Mutating an antibody against ExbD

The binder covers the edge of a beta sheet, a short stretch of helix and both ends of the target chain. The target is the biopolymer transporter ExbD from an Acidobacteriota bacterium, possibly just one domain of it. The binder is an antibody Fv with a heavy chain (HC) and a light chain (LC), each numbered sequentially. Structures and effects alike are computational: a prediction, not an assay, decides each outcome.

Target sequence: MIRDDVVVIQVLADGTLRINQEPVSWERLGNRIEEVFKLRATRVAFIRGDGAVEFGVVAKVIDVMHTSGIASVGLLTPDLEKGLGQF

Starting binder: VH: QVQLVQSGGGLVQPGGSLRVSCAASGFTFDRFNMDWVRQAPGKGFEWVGRSRAKVFHYTTEYAASVRGRFTISRHTSEDLLYLELNTVKTEDTAVYFCARTVRRLRKFTFGIIGLDIWGQGTMVTVSS VL: DIQMTQSPSSVSASVGDRVIITCRASQGIDSSLAWYQQKPGRAPRLLIYDASNLHSGVPSRFSGRGSGTEFTLTINSLQPEDFATYYCQQSYSAPSTFGGGTKVEIK

Folding the sequences together gives this model.
């Protein structure tokens, strides 16, 4: 069963990561991305960073995603969270 | 005014080809996924396929019943959506609708919630 | 593929009646269900999305509920303009699928 929803990856202020609300370790991040996107129609994701999360942490997540074959990664904006944009 | 205006259609023989067009206006066409849905006379709806928005590189998806025979494409500078029906069968006889999809954020995913704008429909009749 | 089953297939009702239409999914679809109204010779109109949210411009006499596999559309106090065929649609997974429809007719 293939879903056409778009995944949001959350980086919490304490540096912990979540995919679809499920916590994931840095060691398993690449594997978890492969598992999640195996069942998705598109290889596009957004990153939501909490508060003042360091840019370096977000950049590391982007690097793992690219290495895992996710071609397009965007940052979740307030407008998208409010439903003001479409894709 | 947001709208989808369809054209094309008509009579085609089994094994033949036909193109149905859908013109978008009043919204940013490239930002929306677009669906084709058909309704056989006196019956319900069958999803035919999807052309995804620009961020998804306009990738397409098809129902199994039409995969390999139908092609969905866009003319992006003219805000046109196309459905090419090839190798048609009598069971392809239907009114074909183009429709605009809408996404909303649900917890931690963006999901498709429905088809908020529909074209007026284009009749395609496959008959000897 | 997820099968969508609507019931009843038709209902005869009078203006002012309460009409309830049921849609059942063959497997869980969370709340990824839309309801449409279609009048003869016309394109459908979106009524409800995400099982319970009214689309813009839809009268409040329409309401939806449900999650998982069972969903209902309720028309509270039927009006003359509500005589139409109603369809549910899941967009949880591809291919997106529709229910068989429920025709609401004048008694």
């Amino acid at each position: 069963m293939i879903r056409d929803d778009v995944v949001v990856i959350q980086v919490l202020a304490d540096g912990t990561l979540r995919i679809n609300q499920e916590p994931v370790s840095w060691e398993r991040l690449g594997n978890r991305i492969e598992e999640v996107f195996k069942l998705r129609a598109t290889r596009v994701a957004f990153i939501r960073g909490d508060g003042a999360v360091e840019f370096g942490v977000v950049a590391k997540v982007i690097d793992v995603m690219h290495t895992s074959g996710i071609a397009s990664v965007g940052l979740l904006t307030p407008d998208l969270e409010k439903g003001l944009g479409q894709f | 005014q947001v709208q989808l205006v369809q054209s094309g259609g008509g009579l085609v023989q089994p094994g033949g080809s036909l193109r149905v067009s859908c013109a978008a206006s009043g919204f940013t066409f490239d930002r929306f996924n677009m669906d084709w849905v058909r309704q056989a006379p006196g019956k319900g709806f069958e999803w035919v396929g999807r052309s995804r928005a620009k961020v998804f590189h306009y990738t397409t998806e098809y129902a199994a019943s039409v995969r390999g025979r139908f092609t969905i494409s866009r003319h992006t500078s003219e805000d046109l959506l196309y459905l090419e029906l090839n190798t048609v069968k009598t069971e392809d006889t239907a009114v074909y609708f183009c429709a605009r999809t809408v996404r909303r954020l649900r917890k931690f995913t963006f999901g498709i919630i429905g088809l908020d704008i529909w074209g007026q429909g284009t009749m395609v009749t496959v008959s000897s | 593929d997820i099968q969508m089953t609507q019931s009843p297939s038709s209902v005869s009702a009078s203006v002012g009646d309460r009409v309830i239409i049921t849609c059942r999914a063959s497997q869980g679809i969370d709340s990824s269900l839309a309801w449409y109204q279609q009048k003869p010779g016309r394109a459908p109109r979106l009524l409800i999305y995400d099982a319970s949210n009214l689309h813009s411009g839809v009268p409040s006499r329409f309401s939806g509920r449900g999650s998982g596999t069972e969903f209902t559309l309720t028309i509270n106090s039927l009006q003359p303009e509500d005589f139409a065929t109603y369809y549910c649609q899941q967009s949880y997974s591809a291919p997106s699928t529709f229910g068989g429809g429920t025709k609401v007719e004048i008694k």

Binder residues carry HC or LC, and residues without a prefix belong to the target. Each step mutates the parent sequence, the best design so far, and is compared with it.

Step 1 changes HC arginine 50 to isoleucine in CDR-H2, with HC arginine 103 to glutamate and HC threonine 109 to proline in CDR-H3. As a result, predicted affinity falls sharply. In the parent, both arginines form salt bridges with Asp4, HC Arg103 also holds Gln86 and Phe87, and HC Thr109 rests against Asp5. The variant has no reliable pose. Replacing two positive charges near Asp4 with a neutral and a negative one is a likely cause, though proline may also strain the loop.

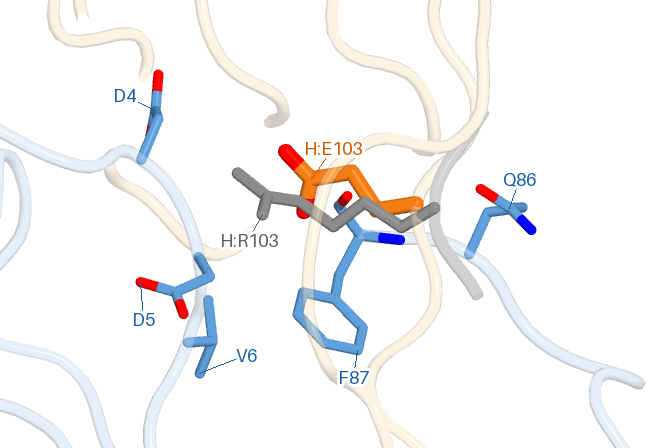
HC arginine 103 to glutamate, overlaid on the parent's pose near Asp4, Gln86 and Phe87, with the old side chain gray, the new one orange and target residues blue. Throughout, dashed lines are the polar contacts of just the one model drawn; a bond that most other predictions lack is treated as absent in the text.

Step 2 makes HC phenylalanine 56 to valine in CDR-H2, HC arginine 103 to aspartate and HC threonine 109 to serine. These mutations greatly weaken predicted binding. HC Phe56 normally lies against Val6, Thr42, Val44 and Phe87, a largely nonpolar patch that valine is probably too small to cover. The pose is uncertain, so that is an inference, and the acid at HC 103 is again a suspect.

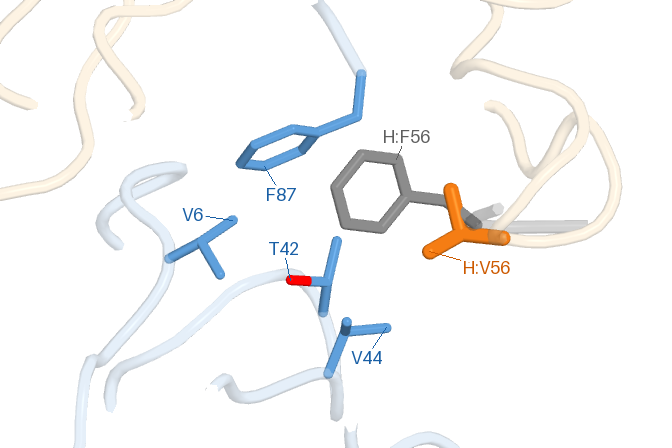
HC phenylalanine 56 to valine, overlaid on the parent's pose beside Val6, Thr42, Val44 and Phe87.

Step 3 combines HC arginine 31 to tyrosine in CDR-H1, HC lysine 107 to threonine in CDR-H3 and LC tyrosine 92 to glutamate in CDR-L3. What happens to predicted binding is that it drops steeply. The parent has a backbone hydrogen bond from HC Arg31 to Phe87, HC Lys107 against Gln21, and LC Tyr92 against Met1 and Arg3. No dependable pose emerges, but all three mutations make the binder more negative, which may sit badly with Asp4 and Asp5.

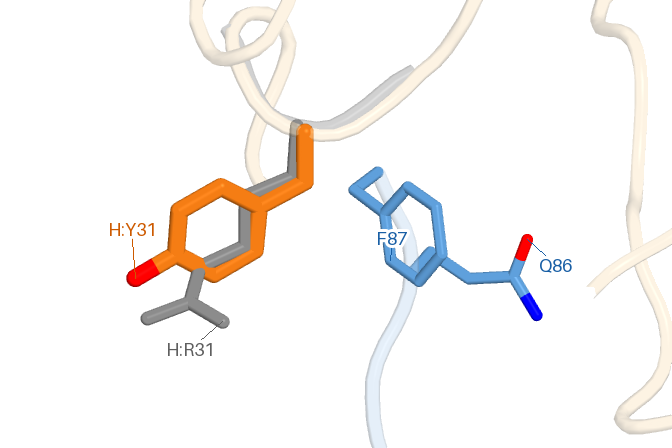
HC arginine 31 to tyrosine, overlaid on the parent's pose near Gln86 and Phe87.

Step 4 brings HC lysine 107 to phenylalanine, LC tyrosine 92 to phenylalanine and its neighbor LC serine 93 to glycine. The modelled interaction keeps about the strength of the parent's. LC Phe92 preserves the packing on Met1 and Arg3 and adds a backbone hydrogen bond with Asp4, suggesting that the ring matters more than the hydroxyl. HC Phe107 leaves Gln21, LC Gly93 only grazes Met1, and several polar contacts lapse, including the HC Arg52 salt bridge to Asp4. The parent stays.

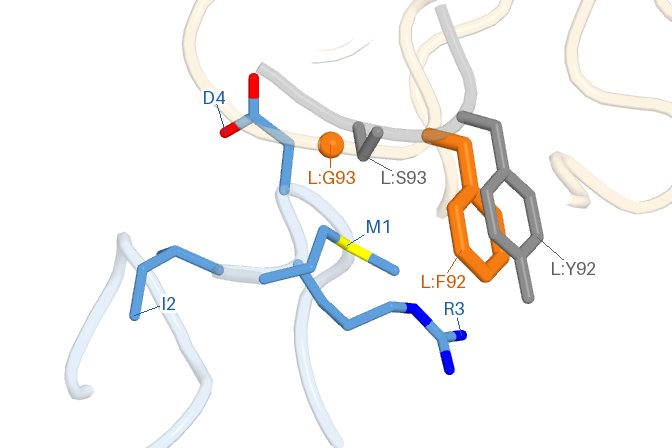
LC tyrosine 92 to phenylalanine and LC serine 93 to glycine beside Met1, Ile2, Arg3 and Asp4.

Step 5 changes HC phenylalanine 108 to leucine and HC phenylalanine 110 to serine, both in CDR-H3, plus LC tyrosine 92 to glutamate. My read of the prediction is a large loss in affinity. In the parent, HC 108 and HC 110 pair their backbones with Val8 and Val6, like an extra strand. The HC Phe108 ring meets Gln10 and Gln21, while HC Phe110 packs against Val8, Leu76, Leu80 and Phe87. The variant cannot be placed confidently, but serine could hardly fill that hydrophobic site.

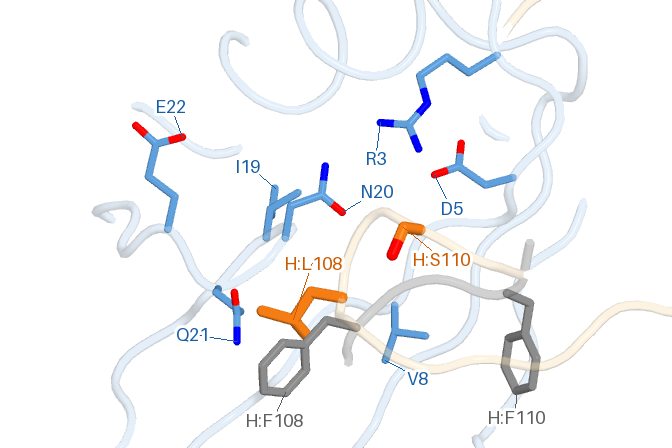
HC phenylalanine 108 to leucine and HC phenylalanine 110 to serine, overlaid on the parent's pose near Asp5, Val8, Asn20 and Gln21.

Step 6 makes HC leucine 105 to isoleucine and HC isoleucine 112 to valine in CDR-H3, with LC tyrosine 92 to threonine. As a result, predicted affinity decreases. The original side chains touch Glu81, Asp4, and Met1 and Arg3, respectively. The new contacts are uncertain, though losing the LC ring is the biggest chemical change.

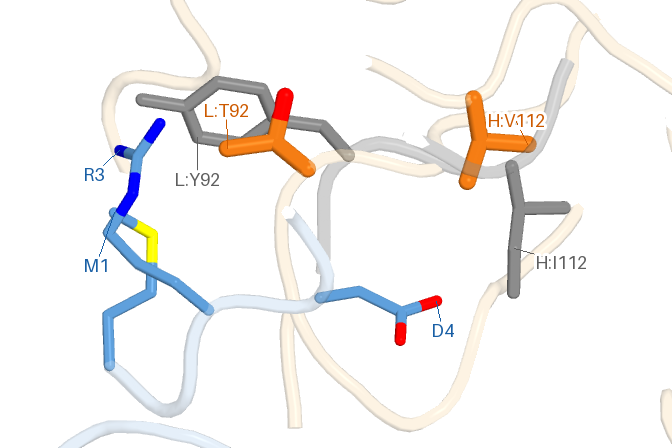
LC tyrosine 92 to threonine and HC isoleucine 112 to valine near Met1, Arg3 and Asp4.

Step 7 is HC arginine 52 to proline, in CDR-H2. This mutation weakens modelled binding. The arginine pairs with Asp4 and leans on Thr42, whereas proline makes no lasting contact. HC Arg103 also loses its salt bridge to Asp4 and its bond to Gln86, and new contacts elsewhere do not compensate. Since step 4 tolerates losing the HC Arg52 bridge, the wider disturbance probably matters too.

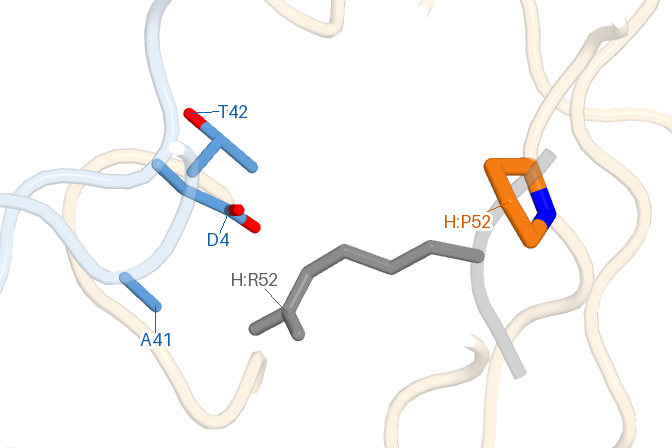
HC arginine 52 to proline near Asp4, Ala41 and Thr42.

Step 8 combines HC phenylalanine 56 to tyrosine, HC leucine 105 to valine and LC tyrosine 92 to arginine. What happens to predicted binding is that it goes far down. With no trustworthy pose, the cause stays open. Tyrosine could push a hydroxyl into the patch around Val6 and Val44, valine may fall short of Glu81, and arginine could repel Arg3.

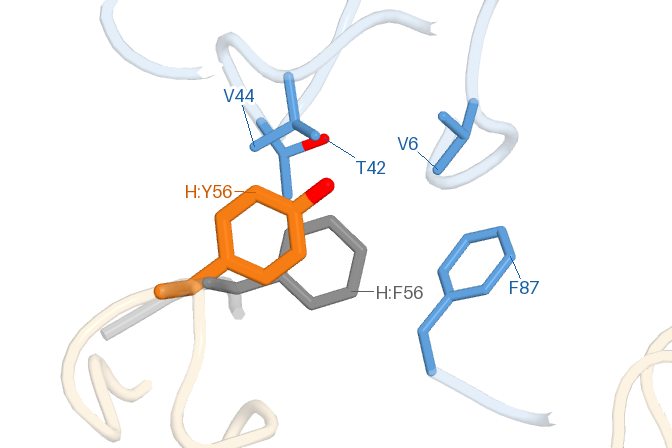
HC phenylalanine 56 to tyrosine, overlaid on the parent's pose beside Val6, Thr42, Val44 and Phe87.

Step 9 brings HC phenylalanine 32 to tryptophan in CDR-H1, HC phenylalanine 108 to methionine and LC alanine 94 to serine in CDR-L3. The modelled interaction gains greatly in strength over the parent's. HC Trp32 still packs against Gln86, and LC Ser94 retains the backbone bond with Ile2. HC Met108 keeps the strand pairing and the Gln10 contact but trades Gln21 for Val8 and Arg48. Its flexible chain may fit the sheet better than a ring, although no mutation can be credited alone. All three enter the parent sequence.

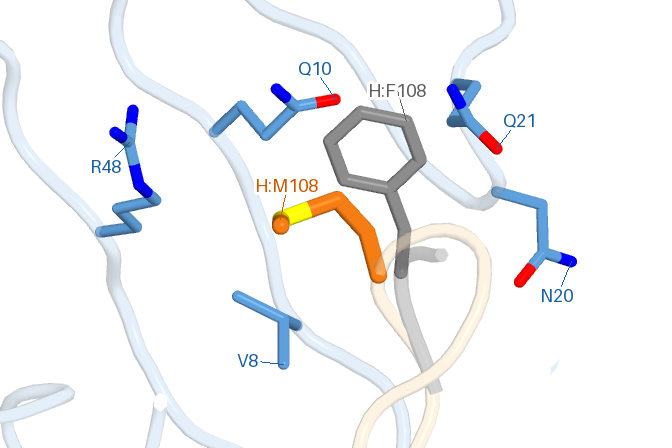
HC phenylalanine 108 to methionine among Val8, Gln10, Asn20, Gln21 and Arg48.

Step 10 changes HC tryptophan 32 to tyrosine, with HC arginine 104 to tyrosine and HC lysine 107 to serine in CDR-H3. My read is a large loss in predicted affinity. HC Tyr32 still meets Gln86, HC Tyr104 finds Leu84 where arginine had no steady partner, and HC Ser107 hardly reaches Gln21. The HC Arg52 bridge to Asp4 and the HC Phe110 contact with Leu80 disappear. A smaller ring and two fewer positive charges may contribute, but the contacts do not explain so large a drop.

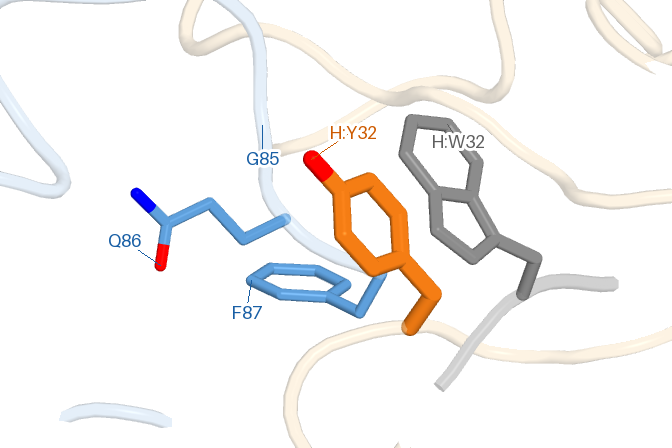
HC tryptophan 32 to tyrosine beside Gly85, Gln86 and Phe87.

Step 11 is HC threonine 101 to leucine, in CDR-H3. As a result, computed affinity decreases. Threonine has no regular target contact, and leucine only brushes Gly85 and Phe87. Around it, HC Asn33 gains packing on Phe87, HC Val55 on Phe46 and HC Arg103 on Val6, while HC Arg52 releases Asp4 and HC Phe110 leaves Leu80. The effect is probably indirect and dependent on the surrounding residues.

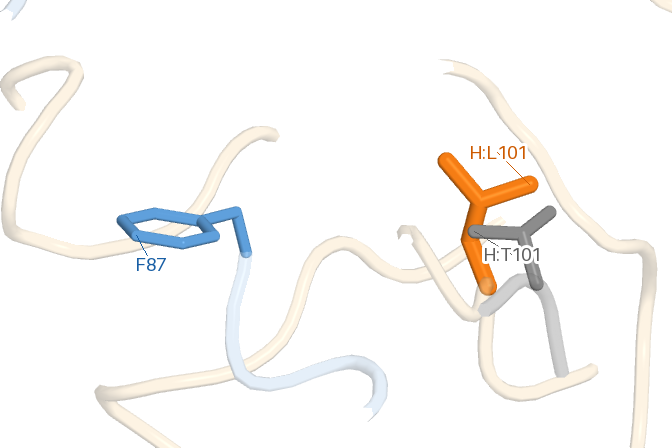
HC threonine 101 to leucine near Phe87.

Step 12 makes HC phenylalanine 110 to tyrosine, HC isoleucine 112 to valine and LC tyrosine 92 to aspartate. These mutations greatly weaken predicted binding. HC Tyr110 adds a hydrogen bond to the Leu80 backbone but loses Val8, and HC Met108 loses both its packing and its backbone bond there. HC Val112 scarcely reaches Asp4, and LC Asp92 swaps packing on Met1 and Arg3 for a salt bridge with Arg3. The new polar bonds apparently cannot repay the lost packing and strand pairing.

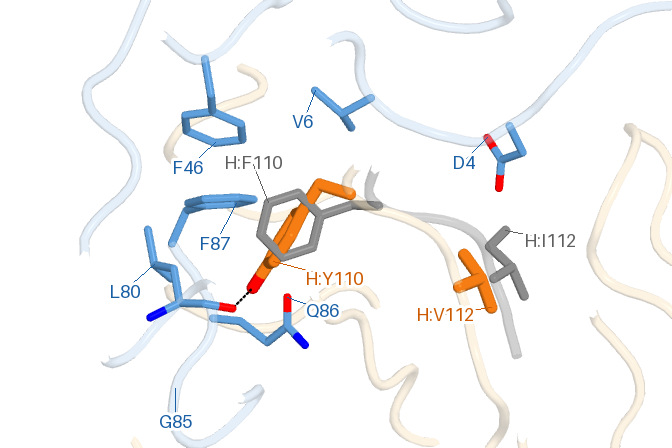
HC phenylalanine 110 to tyrosine and HC isoleucine 112 to valine near Asp4, Val6, Phe46, Leu80 and Phe87.

Step 13 is HC asparagine 33 to threonine, in CDR-H1. What happens to predicted binding is that it goes up. Asparagine only grazes Phe87, whereas threonine forms a hydrogen bond with its backbone. The short side chain seems to hold its hydroxyl at a suitable distance from the end of the target chain. HC Thr33 joins the parent sequence.

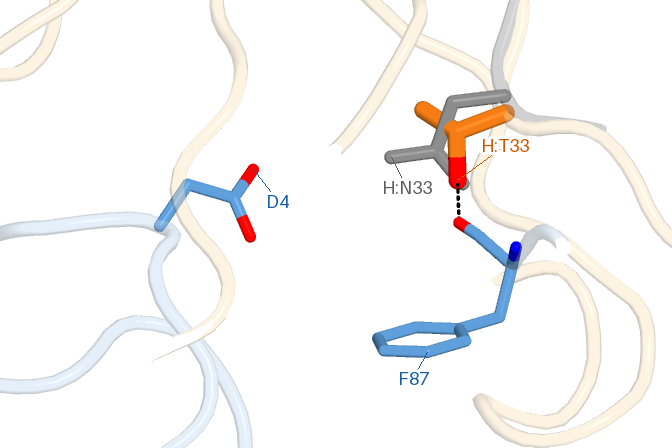
HC asparagine 33 to threonine near Asp4 and Phe87.

Step 14 combines HC threonine 101 to leucine and HC glycine 111 to histidine in CDR-H3 with LC proline 95 to valine in CDR-L3. The modelled interaction gains strength over the parent's. Before and after, HC 101 only skims Gln86, HC 111 only skims Asp5, and LC 95 has no steady partner. Elsewhere, LC Tyr92 gains a hydrogen bond with Arg3, LC Ser94 adds a bond and packing with Ile2, and the framework residue HC Glu61 no longer sits near the like-charged Asp4, though HC Phe110 leaves Leu80. The loops may be settling differently around the target's N-terminus. All three mutations carry forward, including the leucine that is unfavorable alone in step 11.

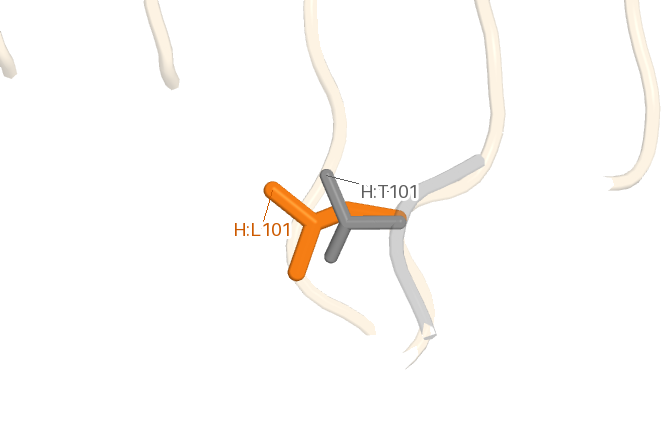
HC threonine 101 to leucine, with no target residue close enough to be drawn.

Step 15 changes HC threonine 33 to serine, HC methionine 108 to asparagine and HC phenylalanine 110 to leucine. My read of the prediction is a steep loss in affinity. HC Ser33 still bonds to Phe87. HC Asn108 gains a hydrogen bond to Arg48 but loses the backbone pairing with Val8. HC Leu110 holds only Val6, giving up Val8, Phe46, Leu76 and Phe87. The weakened grip on the sheet is the likeliest explanation.

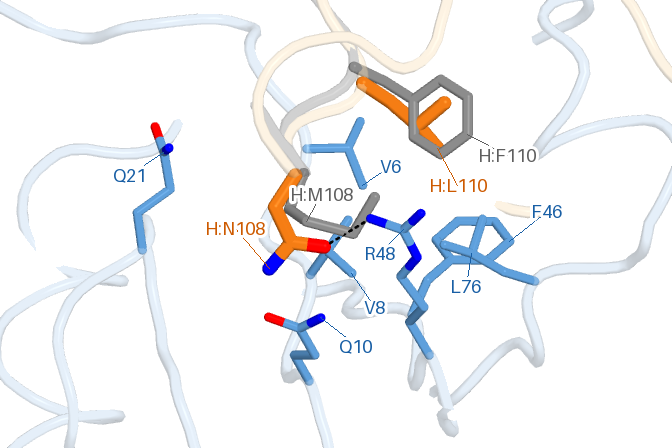
HC phenylalanine 110 to leucine and HC methionine 108 to asparagine near Val6, Val8, Phe46, Arg48 and Leu76.

The best design overall comes from step 14 and carries the mutations of steps 9, 13 and 14. Its interface is confidently modelled, and it is predicted to bind far better than the starting antibody.

Final binder: VH: QVQLVQSGGGLVQPGGSLRVSCAASGFTFDRWTMDWVRQAPGKGFEWVGRSRAKVFHYTTEYAASVRGRFTISRHTSEDLLYLELNTVKTEDTAVYFCARLVRRLRKMTFHIIGLDIWGQGTMVTVSS VL: DIQMTQSPSSVSASVGDRVIITCRASQGIDSSLAWYQQKPGRAPRLLIYDASNLHSGVPSRFSGRGSGTEFTLTINSLQPEDFATYYCQQSYSSVSTFGGGTKVEIK

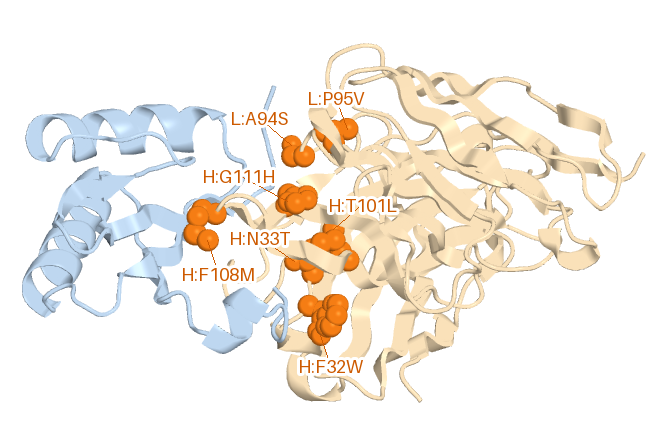
The whole final complex, with the target pale blue, the binder pale orange and side chains that differ from the start as orange spheres.

Against this target, the predictions favor a CDR-H3 that pairs its backbone with Val6 and Val8, with methionine at HC 108 and phenylalanine at HC 110 covering the sheet. They favor arginines at HC 50, 52 and 103 around Asp4. At the C-terminus, they favor phenylalanine at HC 56 against Phe87, tryptophan at HC 32 against Gln86, and threonine at HC 33 bonding to the backbone. At the N-terminus, they favor an aromatic ring at LC 92 over Met1 and Arg3, with serine at LC 94 holding Ile2.

The predictions disfavor proline at HC 52. Less certainly, because these mutations come only in combinations, they disfavor acids at HC 103, smaller or more polar replacements for HC Phe56 and HC Phe110, loss of the LC 92 ring, and new polar bonds bought at the cost of packing or strand pairing.